# Tuning a minibinder against ribosomal protein uL29

The surface this binder covers is a mostly helical stretch that mixes hydrophobic and charged side chains. It belongs to large ribosomal subunit protein uL29 from Ehrlichia ruminantium.

Target sequence: MDIIDIRSKTNDELHELLFNLRKELIDVILTKKLDKSHNHFYGSNIKKDIARILTVLSERKNEVKNV

Starting minibinder, 82 residues: SSLAELERRADEVGNQMAADALTPAEGRRIKELMRRLVGRPAARKELRPIIEVYEKARRRPAEDRREAVSELLDVLEEVAAQ

Predicted starting complex, target first:
């Protein structure tokens, strides 16, 4: 998911997406998908999306008083 | 009633998650957050999925449970900060 898509969502939608992504990350950990044939980084892509959402939410918190 | 059942389940799950936490301090924080969130009607809808995810992890090896609990603590902190 790119940053433009994230910035188009409401805070409520972002909190739901964040929870679903953390839930998916936990599912990956529990199913050991990271230890398939390669030492791959599937969880890393999920973590990147989580970080982007947290950044946008943090930016919006800081901008509320500037409106 | 339904609230009493959620409170009992949250206390039980909170104790189980605390036993899987990386540190005793994290375990105490988990129990505090679970208790705090069950007391907030608006937070109860978010607490139930957290419990369900942990119950899935409960059957896994200890290393997997600790990783799951670490992520669930992050979720608990985020929900509590709302």
């Amino acid at each position: 998911m790119d940053i433009i898509d994230i910035r188009s969502k409401t805070n409520d939608e972002l909190h739901e997406l964040l929870f679903n992504l953390r839930k998916e990350l936990i599912d990956v950990i529990l199913t050991k998908k990271l230890d398939k044939s390669h030492n791959h980084f599937y969880g890393s892509n999920i973590k990147k999306d989580i970080a982007r959402i947290l950044t946008v939410l943090s930016e919006r918190k800081n901008e509320v008083k500037n409106v | 009633s339904s609230l009493a059942e959620l409170e009992r389940r949250a206390d039980e799950v909170g104790n189980q998650m605390a036993a899987d936490a990386l540190t005793p301090a994290e375990g105490r924080r988990i129990k505090e957050l679970m208790r705090r969130l069950v007391g907030r009607p608006a937070a109860r809808k978010e607490l139930r999925p957290i419990i369900e995810v942990y119950e899935k992890a409960r059957r896994r090896p200890a290393e997997d449970r600790r990783e799951a609990v670490s992520e669930l603590l992050d979720v608990l902190e985020e929900v509590a900060a709302q």

All structures and binding effects described here are computed, and none is measured. Each design adds substitutions to the reference, the best design so far, and is compared with it. The first reference is the starting sequence, which has no reliable placement on the target.

## L3D + A43K

Binder L3 in helix 1 becomes aspartate, and A43 in helix 3 becomes lysine. Neither original residue has contacts that can be trusted. Predicted affinity barely moves. The binding mode is still unresolved, and the start remains the reference.

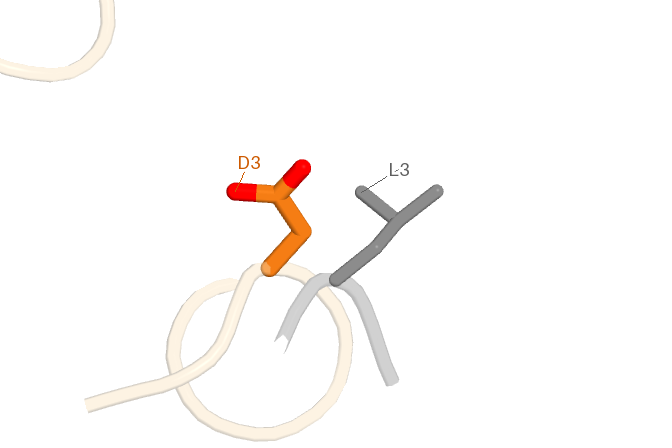
L3D, with the old side chain gray and the new one orange; target residues, blue in other close-ups, are too distant to draw. Only one of the repeated predictions is pictured each time, with dashes for its possible hydrogen bonds; the text follows the consensus of the predictions, so the two can differ.

## E26K

This substitution reverses a charge in binder helix 2, where E26 has no established partner. Predicted affinity stays just as poor. With no dependable complex to interpret, the substitution is dropped.

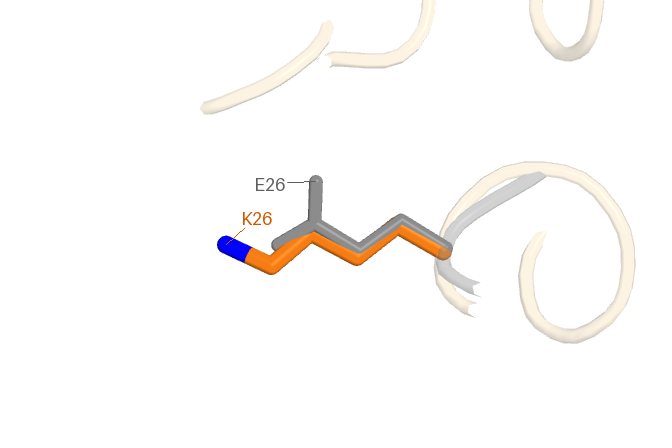
E26K, with the old binder laid onto the new pose and no target residue near enough to draw.

## E46K + D64S + V75T

Binder E46 lies in helix 3, and D64 and V75 in helix 4, all without assignable contacts. Predicted affinity increases, and this design becomes the reference.

An interface now takes shape. K46 forms a salt bridge with target E16 and joins T75 against target F19, while S64 grazes target I29 and L30. Replacing a negative charge with a positive one near a target glutamate plausibly helps, although the three effects cannot be separated.

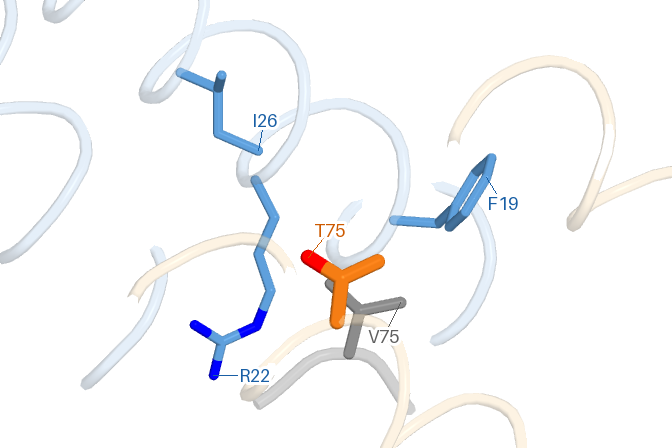
V75T beside target F19, R22 and I26.

## K46T + P49V + R60I

Binder K46 pairs with target E16 and, like P49, touches target F19. Loop residue R60 hydrogen-bonds to the backbone of target L30 and rests on target L30 and L34. Replacing all three decreases predicted affinity, and the binder's placement becomes uncertain. Losing both the salt bridge and the hydrogen bond may be responsible.

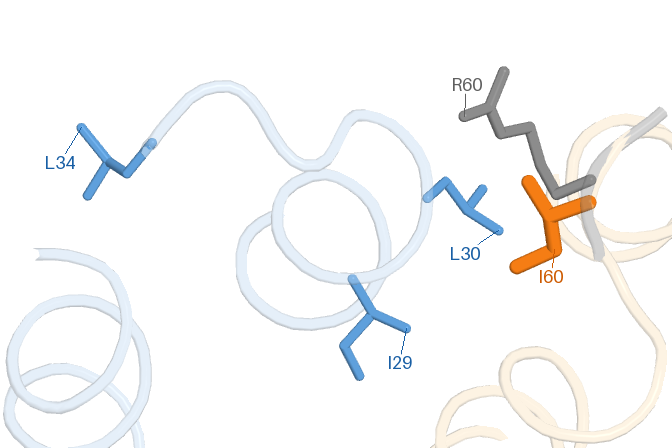
R60I with target I29, L30 and L34.

## K46E + D74G + E78D

Binder D74 and E78 in helix 4 both form salt bridges with target R22, E78 also touches target L18, and K46 pairs with target E16. Here predicted affinity decreases, leaving no trustworthy contacts. E46 probably repels the target glutamate, while glycine removes one partner for the arginine and aspartate shortens another.

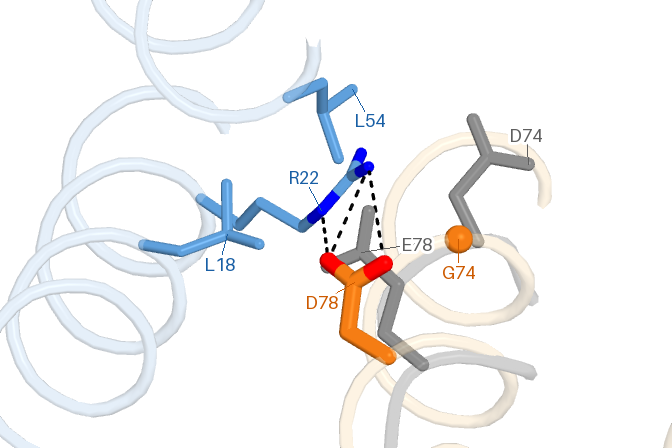
E78D and D74G near target L18, R22 and L54.

## K46T + K56L + L72V

Along with binder K46, which meets target E16 and F19, this design changes K56, which brushes target D27, and L72, which lies against target I26. A large decrease in predicted affinity follows, and no clear binding mode survives. The likely costs are two positive charges lost near target acids and a valine with less reach than leucine.

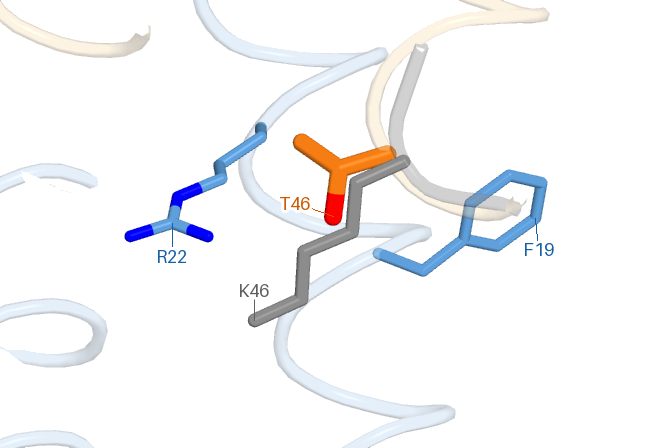
K46T with target F19 and R22, the old binder laid onto the new pose.

## K46D + E71K

Both substitutions reverse a charge. Binder K46 pairs with target E16, while E71 pairs with target R22 and contacts target L25 and I26. Predicted affinity decreases sharply. The complex is too uncertain to read, but each substitution would put like charges where a salt bridge had been.

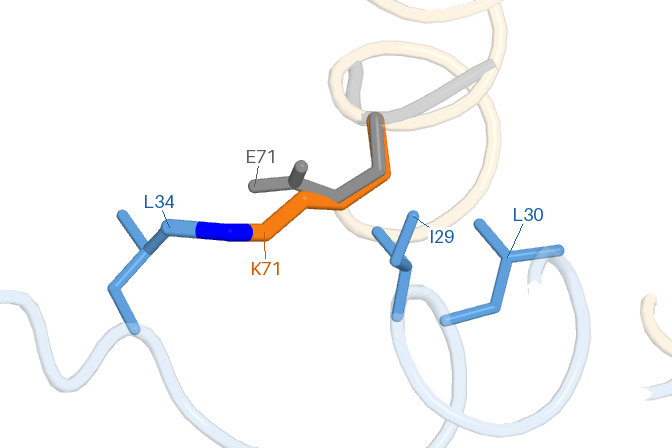
E71K with target I29, L30 and L34, the old binder laid onto the new pose.

## K46Y + R60H

Rings replace binder K46, at target E16 and F19, and R60, at target L30 and L34. Predicted affinity is about the same, so the reference stands.

Y46 keeps the contact with target F19, and H60 keeps target L30. Elsewhere, binder E63 gains a salt bridge with target K33, while D74 loses its bridge to target R22. The charge at position 46 therefore seems dispensable in this setting, perhaps because aromatic packing or the new contacts compensate.

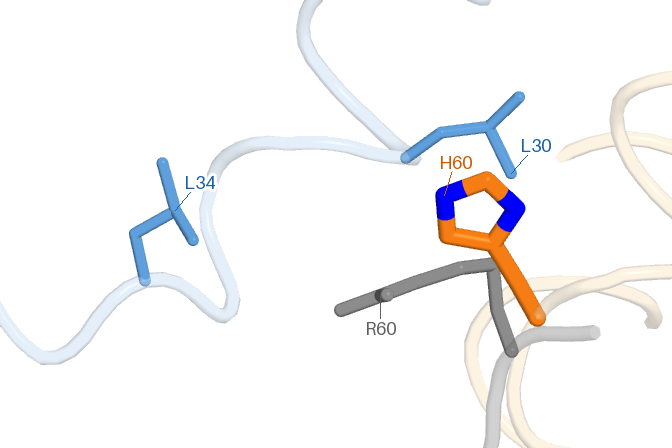
R60H beside target L30 and L34.

## P49E + R60Y

Binder P49 sits within helix 3 against target F19, and R60 holds the backbone of target L30. Predicted affinity increases greatly, making this the new reference.

E49 retains target F19 and adds a salt bridge with target K23. Y60 lies on target L30 without the hydrogen bond, and binder V53 and S64 settle against target K23 and L30, respectively. Proline lacks the backbone hydrogen that helices use for bonding, so its removal may also steady helix 3. Neither substitution is tested alone.

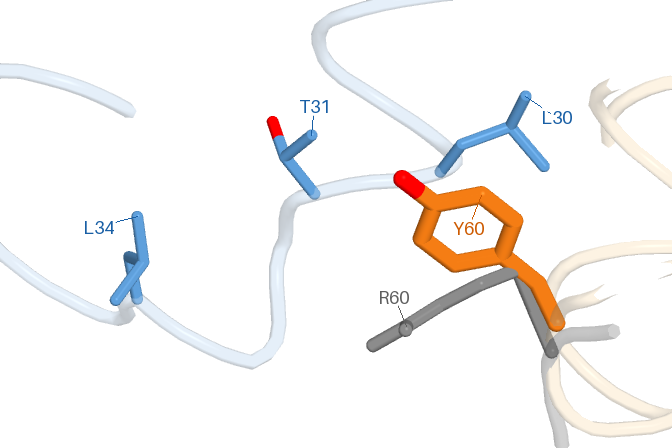
R60Y with target L30, T31 and L34.

## Q82N

The binder's terminal Q82, which touches target H15, is shortened by one carbon. Predicted affinity holds steady. N82 keeps the contact and adds a hydrogen bond to the histidine, but this brings no evident benefit and is not carried forward.

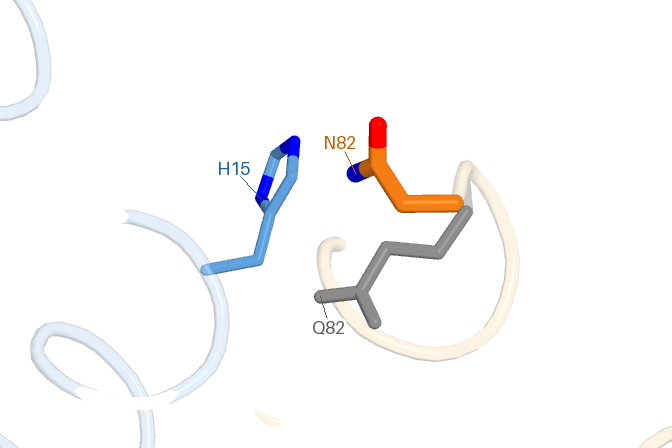
Q82N next to target H15.

## K45R

Binder K45 in helix 3 has no consistent contact with the target. With arginine there, predicted affinity increases slightly, and the design becomes the reference. R45 joins K46 in pairing with target E16, probably because its longer side chain and broad charged tip reach the carboxylate more easily.

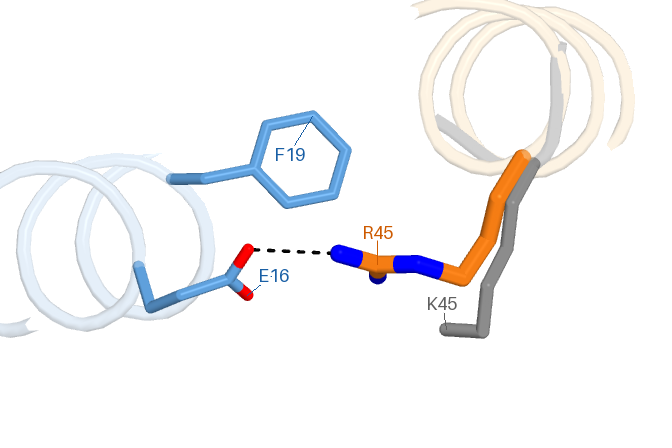
K45R with target E16 and F19.

## T75W + E78Y

Large aromatics replace binder T75, on target F19, and E78, on target L18 and R22. The result is a steep decrease in predicted affinity.

W75 touches target F19, R22 and K23, and Y78 reaches target H15, L18 and L54. However, the salt bridge at position 78 disappears, as do both bridges to target E16. The added bulk may push helix 3 away from its partners.

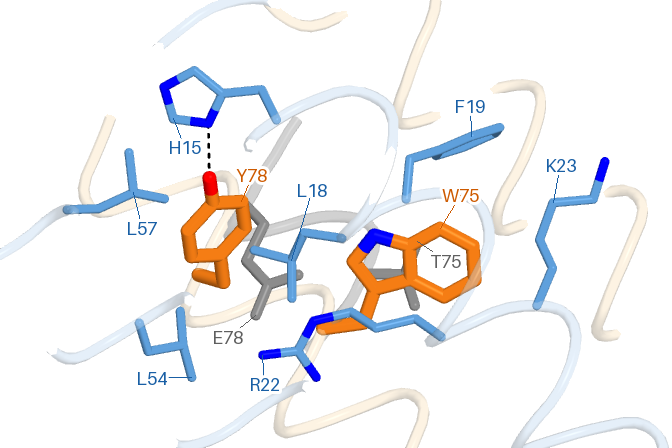
E78Y and T75W among target H15, L18, F19, R22, K23 and L54.

## R45K + K46Q + Y60E

Binder R45 and K46 both pair with target E16, and Y60 covers target L30. Changing them together decreases predicted affinity substantially.

Q46 and E60 still touch target F19 and L30, respectively, but K45 only skims target E16. Since lysine versus arginine at position 45 makes a slight difference alone, most of the loss probably comes from neutralizing position 46, placing an acid against leucine, or both.

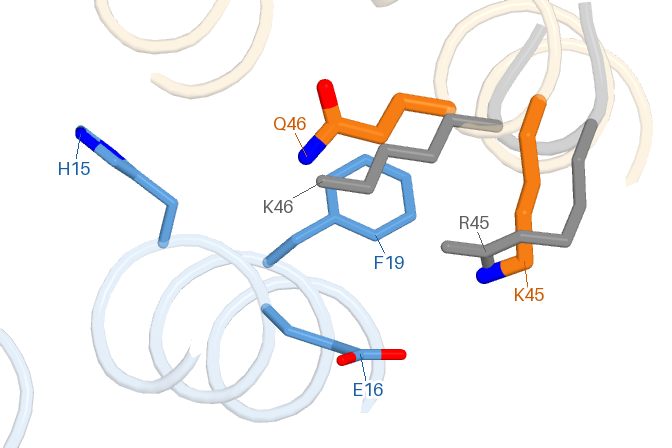
K46Q and R45K near target H15, E16 and F19.

## E63D

Binder E63 in helix 4 makes only glancing contact with target K32. Shortening it leaves predicted affinity essentially unchanged. D63 has no stable partner, which suggests a peripheral position, and the reference is kept.

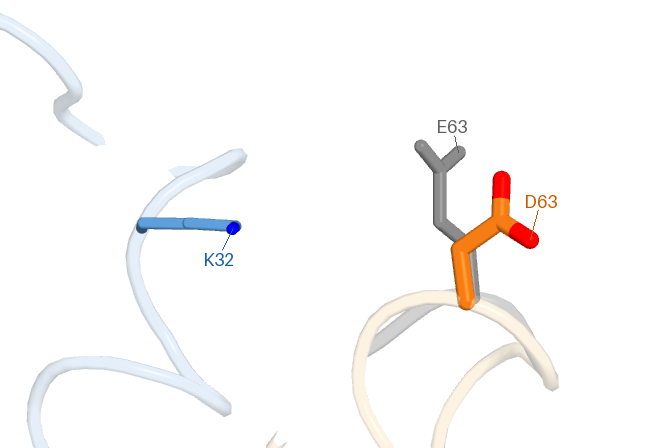
E63D beside target K32.

## K46I + A68L + Q82N

Binder K46 meets target E16 and F19, A68 fits against target L30, and Q82 touches target H15. Predicted affinity decreases by a wide margin.

The binder shifts, leaving I46 on target F19 and R22, N82 on target L54, and L68 only loosely near target I29, L30 and K33. Q82N is neutral alone, so the lost charge or crowding at position 68 is the likelier cause.

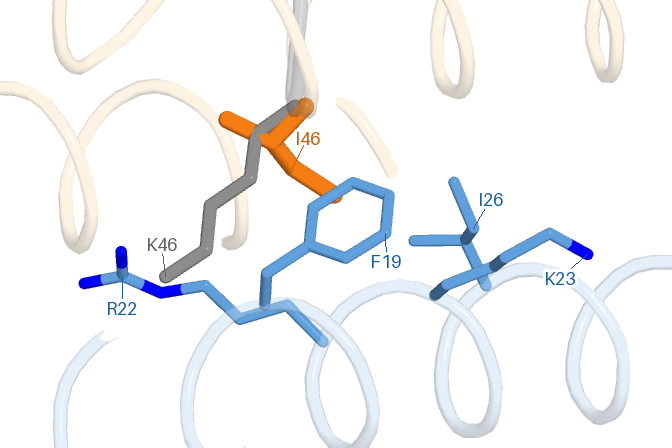
K46I with target F19, R22, K23 and I26, the old binder laid onto the new pose.

## S64D

Binder S64, which rests on target L30, returns to the starting aspartate. There is little change in predicted affinity, and serine stays. D64 lightly brushes target I29, L30, K32 and K33. This hints that the earlier gain from E46K + D64S + V75T owes more to the other two substitutions.

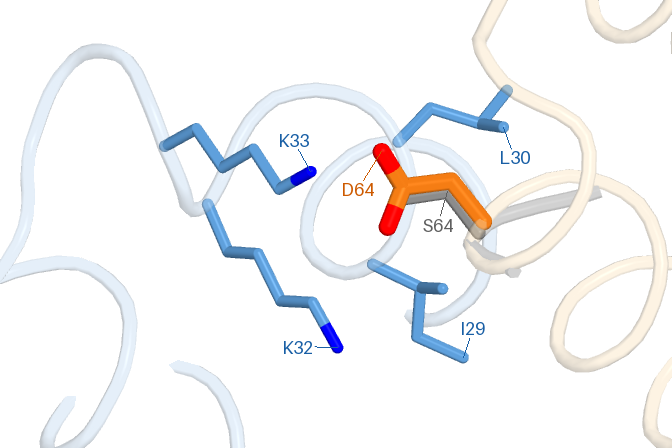
S64D with target I29, L30, K32 and K33.

## E63D + A68V

Binder E63 grazes target K32, and A68 contacts target L30. Predicted affinity is comparable to that of the reference, which is retained. D63 has no lasting contact, while V68 touches target I26 and L30. Binder S64 and E71 each lose some packing, possibly offsetting what valine adds.

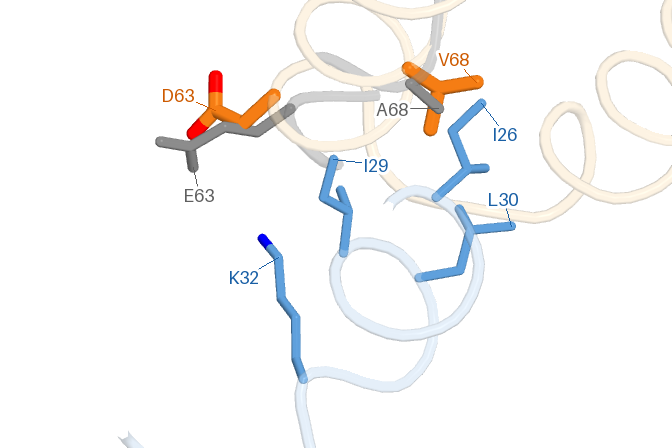
A68V and E63D near target I26, I29, L30 and K32.

## E63S + S64W + T75E

In binder helix 4, E63 lies near target K32, S64 on target L30 and T75 on target F19. With these substitutions, predicted affinity decreases markedly.

S63 makes no steady contact, W64 spreads over target L30, K32 and K33, and E75 adds a salt bridge with target R22. Meanwhile, binder K56 loses its bridge to target D27, and A68 leaves target L30. Bulk at position 64 or charge beside the target phenylalanine may disturb the fit.

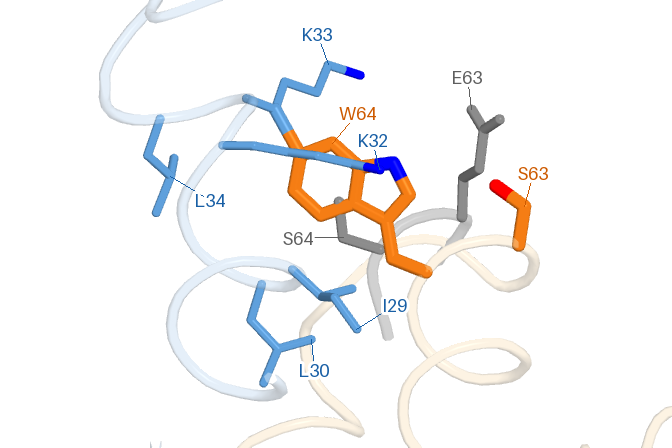
S64W and E63S with target I29, L30, K32, K33 and L34.

## E67M

Methionine replaces binder E67, which leans on target I29 from helix 4. Predicted affinity remains level, and the substitution is not kept. M67 touches target I29 and K36, and binder E71 pairs with that lysine, but S64 loses target L30. These changes may roughly cancel.

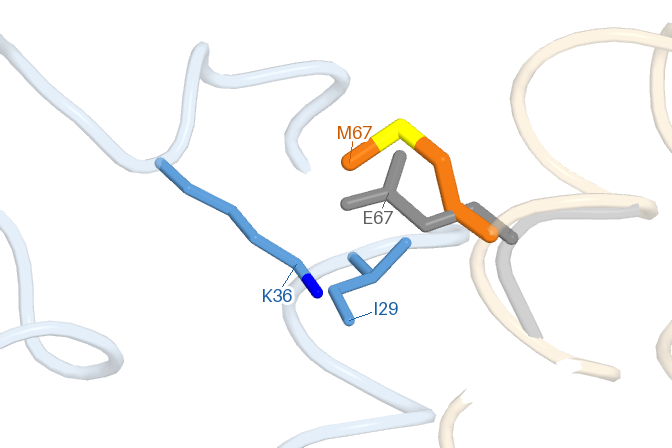
E67M beside target I29 and K36.

## K45R + E46K + P49E + R60Y + D64S + V75T

The best design overall carries these six substitutions. Its predicted affinity is far higher than that of the start, and its interface is modelled with moderate confidence.

Final sequence: SSLAELERRADEVGNQMAADALTPAEGRRIKELMRRLVGRPAARRKLREIIEVYEKARRYPAESRREAVSELLDTLEEVAAQ

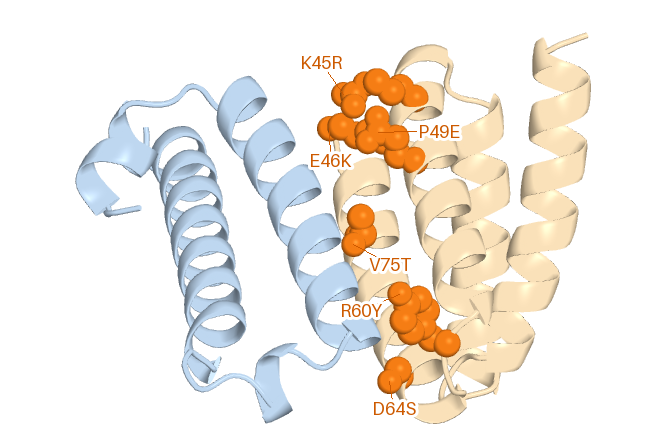
The whole final complex, with the target pale blue, the binder pale orange and side chains that differ from the start as orange spheres.

## What this target wants from a binder

The predictions favor binder helices 3 and 4 covering a hydrophobic strip. Binder K46, E49, I50, T75 and V79 surround target F19, while V53, E71 and L72 cover target I26. Target L30 is met by the small A57, S64 and A68 and by the ring of Y60.

Along that strip, they favor complementary charges. Basic side chains at binder positions 45 and 46 face target E16, and one at 56 faces target D27. An acid at 49, in place of proline, meets target K23, and acids at 71, 74 and 78 meet target R22. Tyrosine at 46 is tolerated in one combination, and the single substitutions at 63, 64, 67 and 82 matter little.

Predicted affinity is lower in designs that put acids or small side chains at 46, remove acids around target R22, or introduce tryptophan at 64 or 75 or leucine at 68. These cautions come from combined substitutions, so each one's share is uncertain. Together they suggest avoiding new contacts that come at the expense of existing salt bridges and close fit.